The target is a polyketide cyclase. Its site is a largely helical surface with neighbouring loops, drawn mainly from an N-terminal stretch and the C-terminal end of the chain.

Target sequence: MKINELAPVIASREVEVEASPETIWDIIVAVDSWPDWNSDVKAAFIEGDLAVGTRFSWKAGQLTIRSTVLQMERPHHLVWTGTTTGIKAVHLWQIEKRGEKALVRSEESWEGLLPSILRGTMKRMLSRSIQQTLLYLKREAERRSL

Starting antibody Fv: VH: QVQLQESGPGLVKPSETLSLTCTVSGFSVSSYDLHWVRQAPGKGLEWLGVIHPDGVTDYNTPFTSRLTISVDTSKNQFSLKLSSVTAADTAVYYCARFSVSEAPHWGQGTLVTVSS VL: EIVLTQSPDFQSVTPKEKVTITCRASQSVYSQLHWYQQKPDQSPKLLIKHASTLLSGIPSRFSGSGSGTDFTLTINSLEAEDAATYYCQQTNSRTWTFGQGTKLEIK

Co-folded model of the target and the binder:
Amino acid sequence: MKINELAPVIASREVEVEASPETIWDIIVAVDSWPDWNSDVKAAFIEGDLAVGTRFSWKAGQLTIRSTVLQMERPHHLVWTGTTTGIKAVHLWQIEKRGEKALVRSEESWEGLLPSILRGTMKRMLSRSIQQTLLYLKREAERRSL
Amino acid sequence: QVQLQESGPGLVKPSETLSLTCTVSGFSVSSYDLHWVRQAPGKGLEWLGVIHPDGVTDYNTPFTSRLTISVDTSKNQFSLKLSSVTAADTAVYYCARFSVSEAPHWGQGTLVTVSS
Amino acid sequence: EIVLTQSPDFQSVTPKEKVTITCRASQSVYSQLHWYQQKPDQSPKLLIKHASTLLSGIPSRFSGSGSGTDFTLTINSLEAEDAATYYCQQTNSRTWTFGQGTKLEIK
Repeated sequence: MKINELAPVIASREVEVEASPETIWDIIVAVDSWPDWNSDVKAAFIEGDLAVGTRFSWKAGQLTIRSTVLQMERPHHLVWTGTTTGIKAVHLWQIEKRGEKALVRSEESWEGLLPSILRGTMKRMLSRSIQQTLLYLKREAERRSL
Repeated sequence: QVQLQESGPGLVKPSETLSLTCTVSGFSVSSYDLHWVRQAPGKGLEWLGVIHPDGVTDYNTPFTSRLTISVDTSKNQFSLKLSSVTAADTAVYYCARFSVSEAPHWGQGTLVTVSS
Repeated sequence: EIVLTQSPDFQSVTPKEKVTITCRASQSVYSQLHWYQQKPDQSPKLLIKHASTLLSGIPSRFSGSGSGTDFTLTINSLEAEDAATYYCQQTNSRTWTFGQGTKLEIK
């Protein structure tokens, strides 16, 4: 499954992480622990384990986002939706093994009235958000790795 | 090539501060997470804490009020201070470095006895 | 804090027998569970990382399994040199913890 390639706002970033794909996966799917390693996430709530169809909610700064898992293939591929006021998002994770390391790619599409009107500003915001999340993820994954 | 070596007094009086230094070679103390682990005679391993490259520390819960881990980059050393010690703090103390690319490196350990 | 409870605390074993040691976590550590061997007067030695990945140079008779809260270290055919104390360790939490240890002795 892919992001919405026709969305007015799209961004993609990747980072090399000195950890196994399984370690990185375990960090990403532990939704209720996100505030522990990602200071841009104020709160996150999930009931039960992450699976296709699971709903969870989280606060990115001032925004409350409600998400639903669409596709899940451990440890390589994860897709979920996000909705908040004026924005409908699709978030995609890809994790590829590179020897003792992994290449982690995060892509997002934002659609809705606000992204359609403020494309440039919102693309800059999304790109910075993705990059910062990848750097926090890299730090946490490398902290756990033996 | 990569080596860690603990040093410090082998005997500390109760209520005083236990102070140890780990001298490292083959890497920079500012580039890795650096840990202290201890083991009381005949007992199991107990993780004490870590100092990260950015200077942030994480301490095991029972030690948060008594433990300080710090780095001296000019000497390529990191250290442990444990205040208000009792006989329960008698242990072999290890410094250690962990890395994805290779097996963990441990110092050989140093026994510290807390006794009057 | 994540508590790791090993079983058994002590086991006396005959060479060539299969040995199983368990580690139970008080909450999920996913696959961030590692196994160490420690012989008298030596530093601990990492055997298995991330539940099941055997380190280079460790004999293939050692294996690990499990995820979440329940983990197992297996020595498929015990050798005399395997007499040691074994510890599990989790790195899921920012505060690392070890199990209490399992001592294996040769009969």

Numbering is sequential along each chain. Binder residues carry VH or VL, and unprefixed residues belong to the target. None of these binders has been made or assayed, so structures and outcomes alike are predictions.

## Design 1

VH V100L/VL K49H alters a CDR-H3 valine resting on E18 and S145, and a framework lysine that lies against L146 and hydrogen-bonds to its backbone. There is reason to expect that the pair binds far more weakly than the starting design. No reliable pose emerges. Extra bulk or a lost hydrogen bond could be responsible.

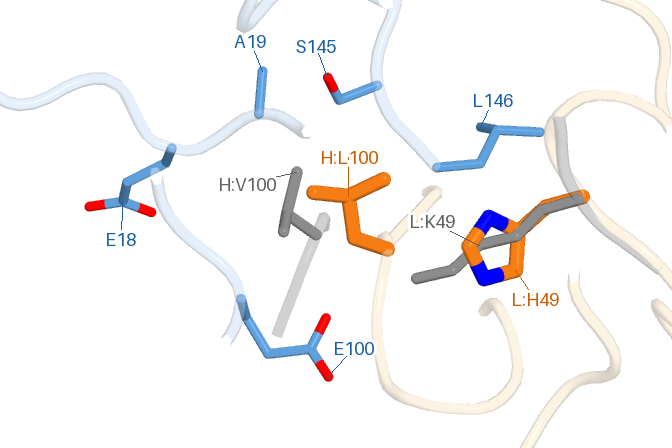
VH V100L/VL K49H on the earlier pose, with old side chains gray, new ones orange, and target residues, including E18, S145 and L146, blue. In every panel, a dashed line is a polar contact in that particular model; some don't hold up in repeat predictions, and the text doesn't count them.

## Design 2

VL Q32N/W96R shortens a CDR-L1 glutamine that hydrogen-bonds to T23 and touches R144, and replaces a CDR-L3 tryptophan against L146. The variant's affinity is estimated to be far below that of the running best. Its placement is uncertain. Asparagine may fall short of T23, or arginine may be repelled by R143 and R144.

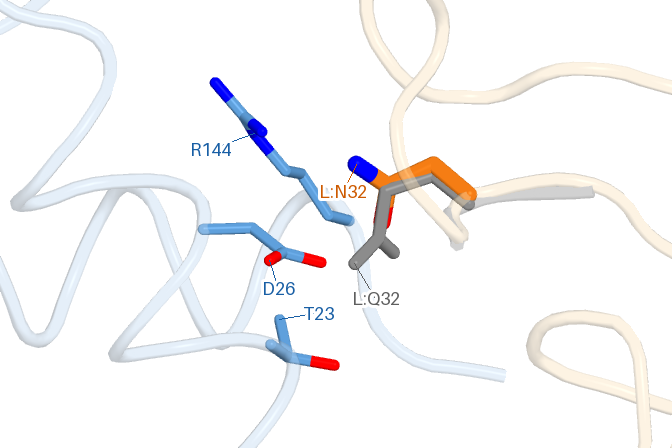
VL Q32N on the earlier pose, near T23, D26 and R144.

## Design 3

VH D33E/VL S93D lengthens a CDR-H1 aspartate that grazes R143 and replaces a CDR-L3 serine whose backbone bonds to that arginine. The predicted verdict is stabilizing for binding, and this becomes the running best.

VH E33 only brushes E142 and R143, and VL D93 has no lasting partner. Elsewhere, VH V100 trades S145 for A19 and L146, and VL Y30 gains V29, while VL Q32 and VL L46 lose packing. The mutated residues' own contacts do not explain the gain.

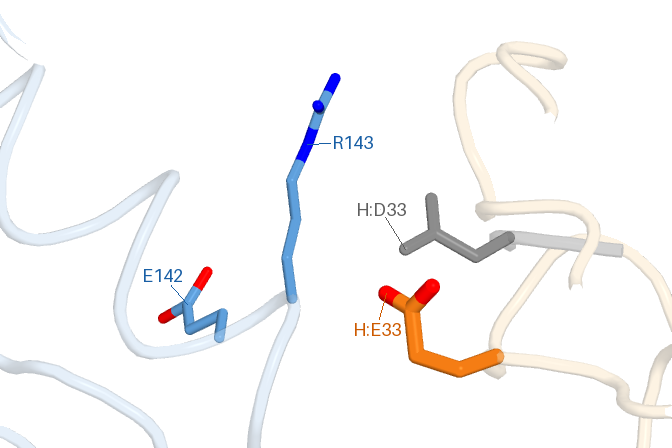
VH D33E beside E142 and R143.

## Design 4

VL Y30A removes a CDR-L1 ring lying across D26, V29 and A30. Carrying it, the binder is predicted to be greatly impaired relative to the running best. No dependable pose is found. Alanine probably cannot cover this helical patch.

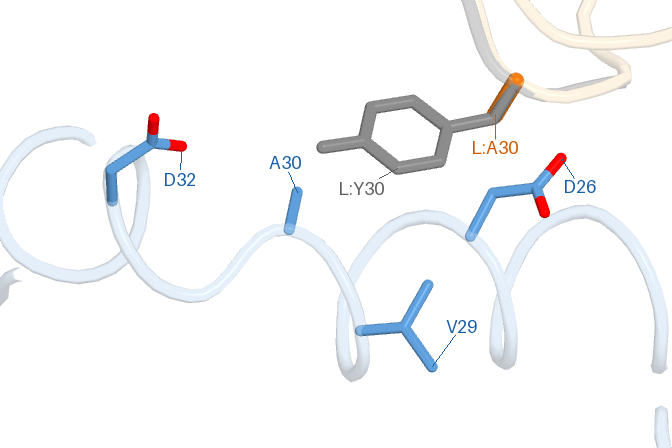
VL Y30A on the earlier pose, facing D26, V29 and A30.

## Design 5

VL S31G/N92D replaces a CDR-L1 serine hydrogen-bonded to D26 and R74, and a CDR-L3 asparagine whose backbone bonds to R144. The model indicates severely impaired binding, with no settled pose. Glycine lacks the hydroxyl and may loosen the loop, though the added charge could also contribute.

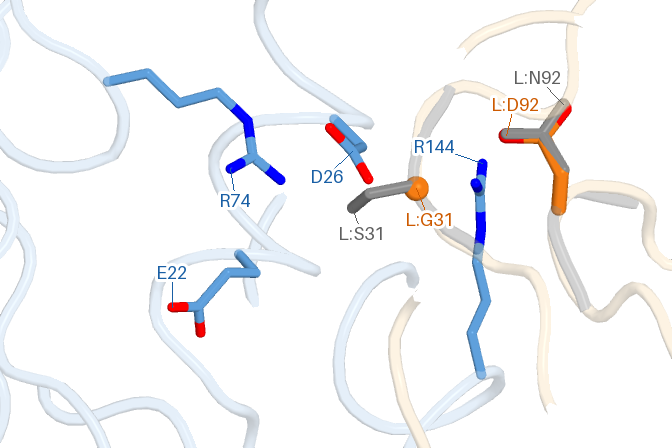
VL S31G/N92D on the earlier pose, with D26, R74 and R144.

## Design 6

VH S99H enlarges a CDR-H3 serine that only skims S145 and L146. There is reason to expect much stronger binding, and the mutation is carried forward. Histidine lies against E18 and hydrogen-bonds to it. The ring likely supplies both the reach and the donor needed to engage this carboxylate.

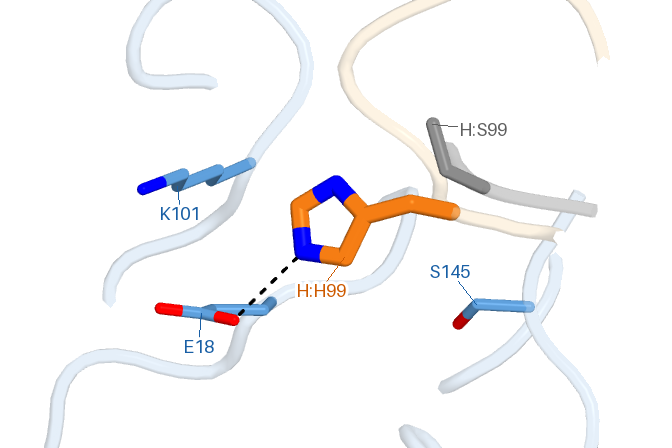
VH S99H with E18, K101 and S145.

## Design 7

VH H52D replaces a CDR-H2 histidine resting against R143. Affinity is estimated to be far lower than that of the running best, and the pose is unresolved. An acid near arginine looks attractive, but the ring's packing surface may matter more here.

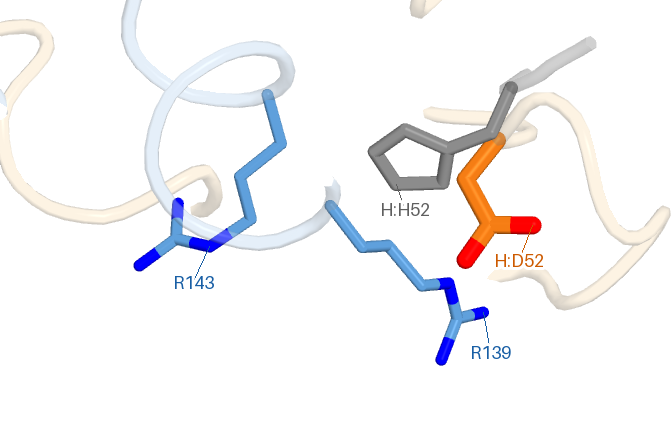
VH H52D on the earlier pose, near R139 and R143.

## Design 8

VH H99R/VL R94E changes the histidine engaging E18 and a CDR-L3 arginine that bonds to the D36 backbone while sitting near the like-charged R143. The computed verdict is strongly destabilizing for binding. Without a trustworthy pose the cause is open, but apparent charge matching may not repay the loss of well-placed hydrogen bonds.

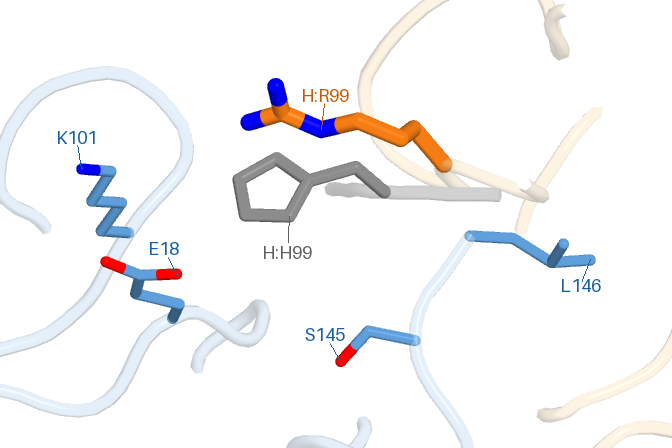
VH H99R on the earlier pose, with E18, K101, S145 and L146.

## Design 9

VH E33N/VL D93S replaces the glutamate brushing E142 and R143, and restores serine where the aspartate has no lasting partner. With both, the binder is predicted to improve, and it becomes the running best.

VH N33 hydrogen-bonds to the E142 backbone. VH D54 moves its salt bridge from R139 to R143, which VH V56 now also touches. L146 regains VL L46 but loses VH V100 and its bond to VL K49. An amide can donate to a backbone carbonyl where a carboxylate cannot, which may help, although neither mutation is tested alone.

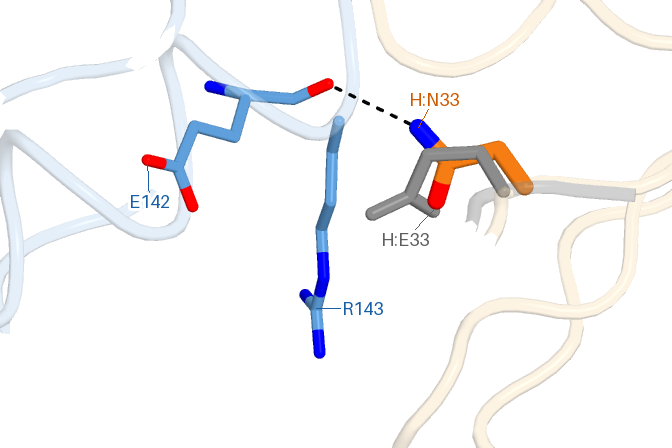
VH E33N beside E142 and R143.

## Design 10

VL Y30L/K49Q replaces the tyrosine spanning D26, V29 and A30, and a lysine now only grazing E100 and L146. Modelled binding is greatly impaired. Leucine reaches only D26, and glutamine skims L146. New contacts from VL H50 and VL W96 apparently do not compensate. As with alanine, reduced helix coverage is a plausible cause.

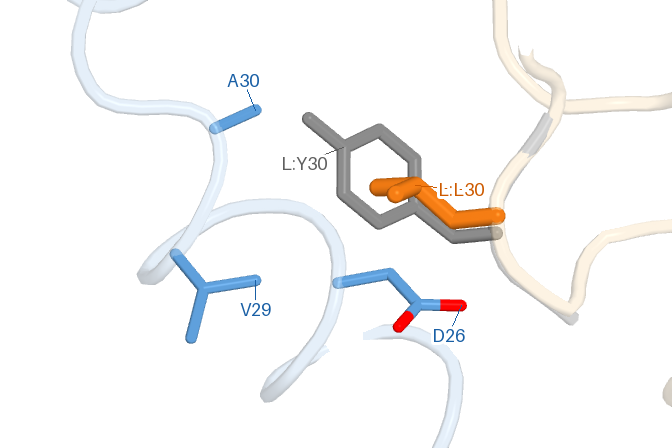
VL Y30L with D26, V29 and A30.

## Design 11

VH D54T/VL R94T removes the aspartate paired with R143 and the arginine that bonds to the D36 backbone and pairs with E140. There is reason to expect far weaker binding. VH T54 makes no stable contact, VL T94 merely grazes R143, and VH V56 loses its packing there. The loss of the salt bridges probably outweighs any relief of repulsion with R143.

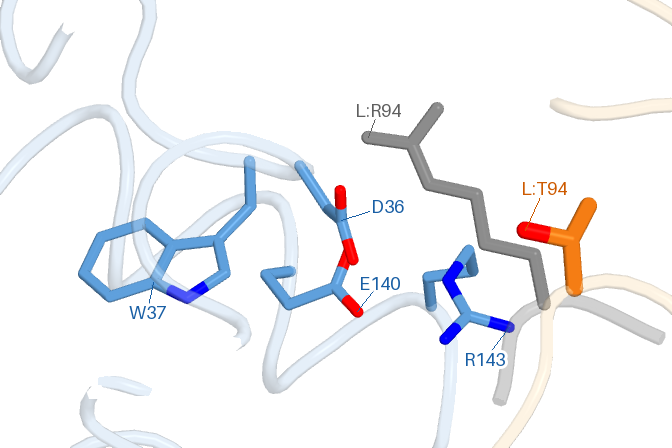
VL R94T among D36, W37, E140 and R143.

## Design 12

VH V100L/S101A changes the CDR-H3 valine nestled against E18, A19, S20 and E100, and a serine skimming E100 and K101. Estimated affinity falls far below that of the running best.

Alanine touches E100, but leucine only brushes S145. VH H99 loses E18, and VL L46 loses L146. Both designs containing this leucine fare poorly, suggesting that it fits the loop badly, though neither isolates it.

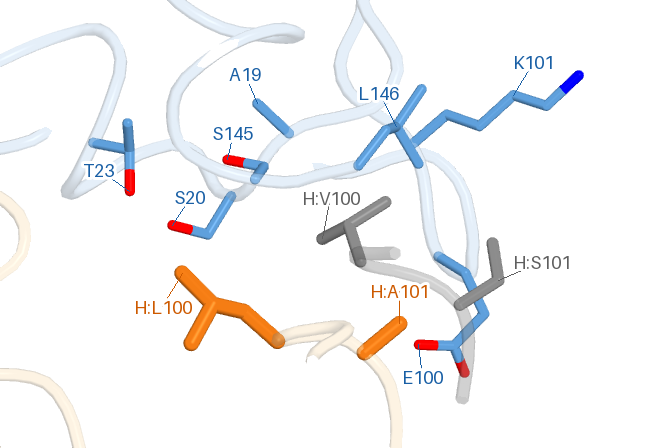
VH V100L/S101A near A19, S20, E100, K101 and S145.

## Design 13

VL S31K/W96F replaces the serine bonded to D26 and R74, and the tryptophan now against R144. Carrying these, the binder is expected to bind much less well than the running best. No reliable pose results. Lysine may crowd the site or repel R74, and phenylalanine offers less surface than tryptophan.

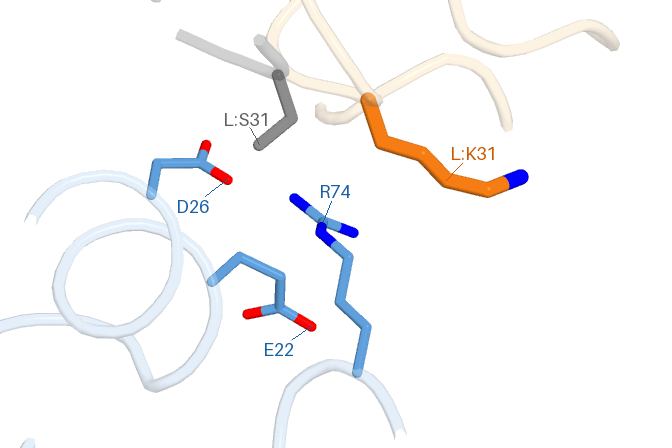
VL S31K on the earlier pose, near E22, D26 and R74.

## Design 14

VH V100D/VL N92W replaces the valine against E18, A19, S20 and E100, and the asparagine whose backbone bonds to R144. The model gives essentially unaltered binding, so the running best stays.

The pose shifts. Aspartate hydrogen-bonds to S20 and T23 and, backbone to backbone, to S145. Tryptophan keeps the R144 bond and lies against D26, I27, A30 and R144. VH N33 changes partners, while VH V56 and VH F98 lose their packing on R143 and L146, respectively. Gains and losses seem to cancel.

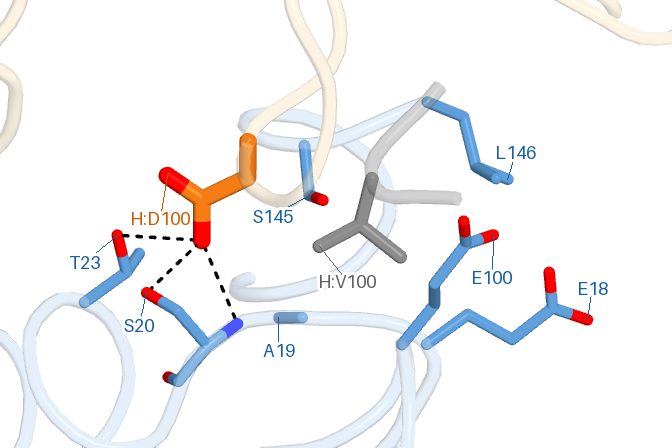
VH V100D with E18, S20, T23 and S145.

## Design 15

VH H52Q/V56T changes two CDR-H2 residues resting on R143. The predicted verdict is destabilizing for binding. Glutamine bonds to the R139 backbone and touches R139 and R143, while threonine only grazes R139. VH D54 loses its salt bridge to R143, which may outweigh the contacts gained here and elsewhere.

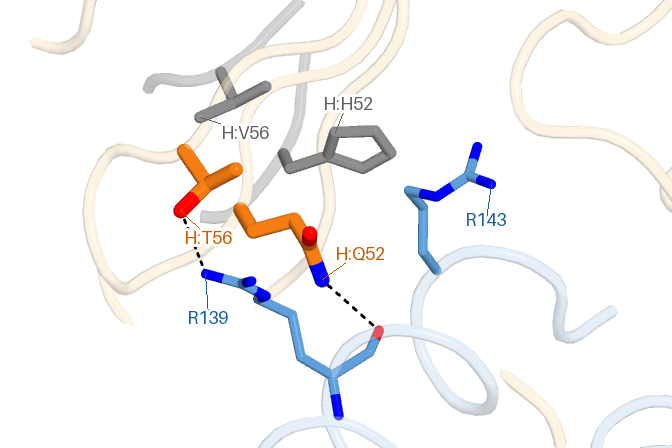
VH H52Q/V56T beside R139 and R143.

## The resulting binder

Design 9 is the overall best, with predicted binding far better than the start. It carries VH D33N/S99H, and VL is back to its original sequence.

Final sequence: VH: QVQLQESGPGLVKPSETLSLTCTVSGFSVSSYNLHWVRQAPGKGLEWLGVIHPDGVTDYNTPFTSRLTISVDTSKNQFSLKLSSVTAADTAVYYCARFHVSEAPHWGQGTLVTVSS VL: EIVLTQSPDFQSVTPKEKVTITCRASQSVYSQLHWYQQKPDQSPKLLIKHASTLLSGIPSRFSGSGSGTDFTLTINSLEAEDAATYYCQQTNSRTWTFGQGTKLEIK

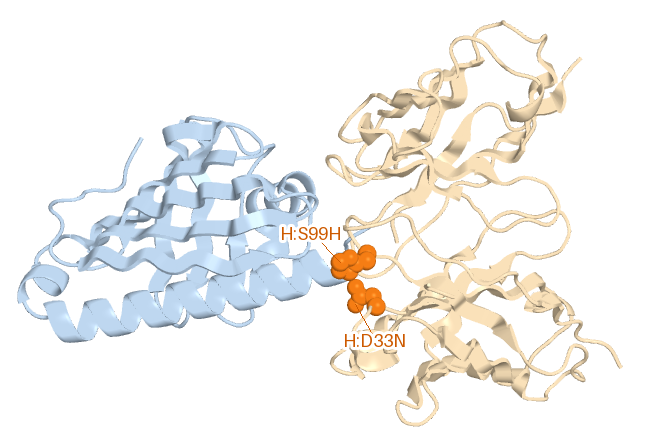
The final complex, with the target pale blue, the binder pale orange, and side chains that differ from the start as orange spheres.

## What the target wants

The predictions favor hydrogen-bond donors of suitable reach. VH H99 facing E18 is the clearest case, and VH N33 at the E142 backbone has less direct support. On the N-terminal helix they favor a broad aromatic at VL Y30, next to the small hydroxyl of VL S31 and the amide of VL Q32.

At the C-terminal end, the favored arrangement surrounds R143 with a ring at VH H52, an acid at VH D54 and a small hydrophobe at VH V56, while basic VL R94 pairs with E140. Aromatic VL W96 rests on R144, and residues including VH F98, VL H34 and VL L46 enclose L146.

The predictions argue against shrinking VL Y30 or placing aspartate at VH position 52. On evidence from paired mutations, they also disfavor removing the salt bridges, replacing VL S31 or VL W96, and using leucine at VH position 100. Valine suits that position, although aspartate is tolerated alongside VL N92W in a shifted pose.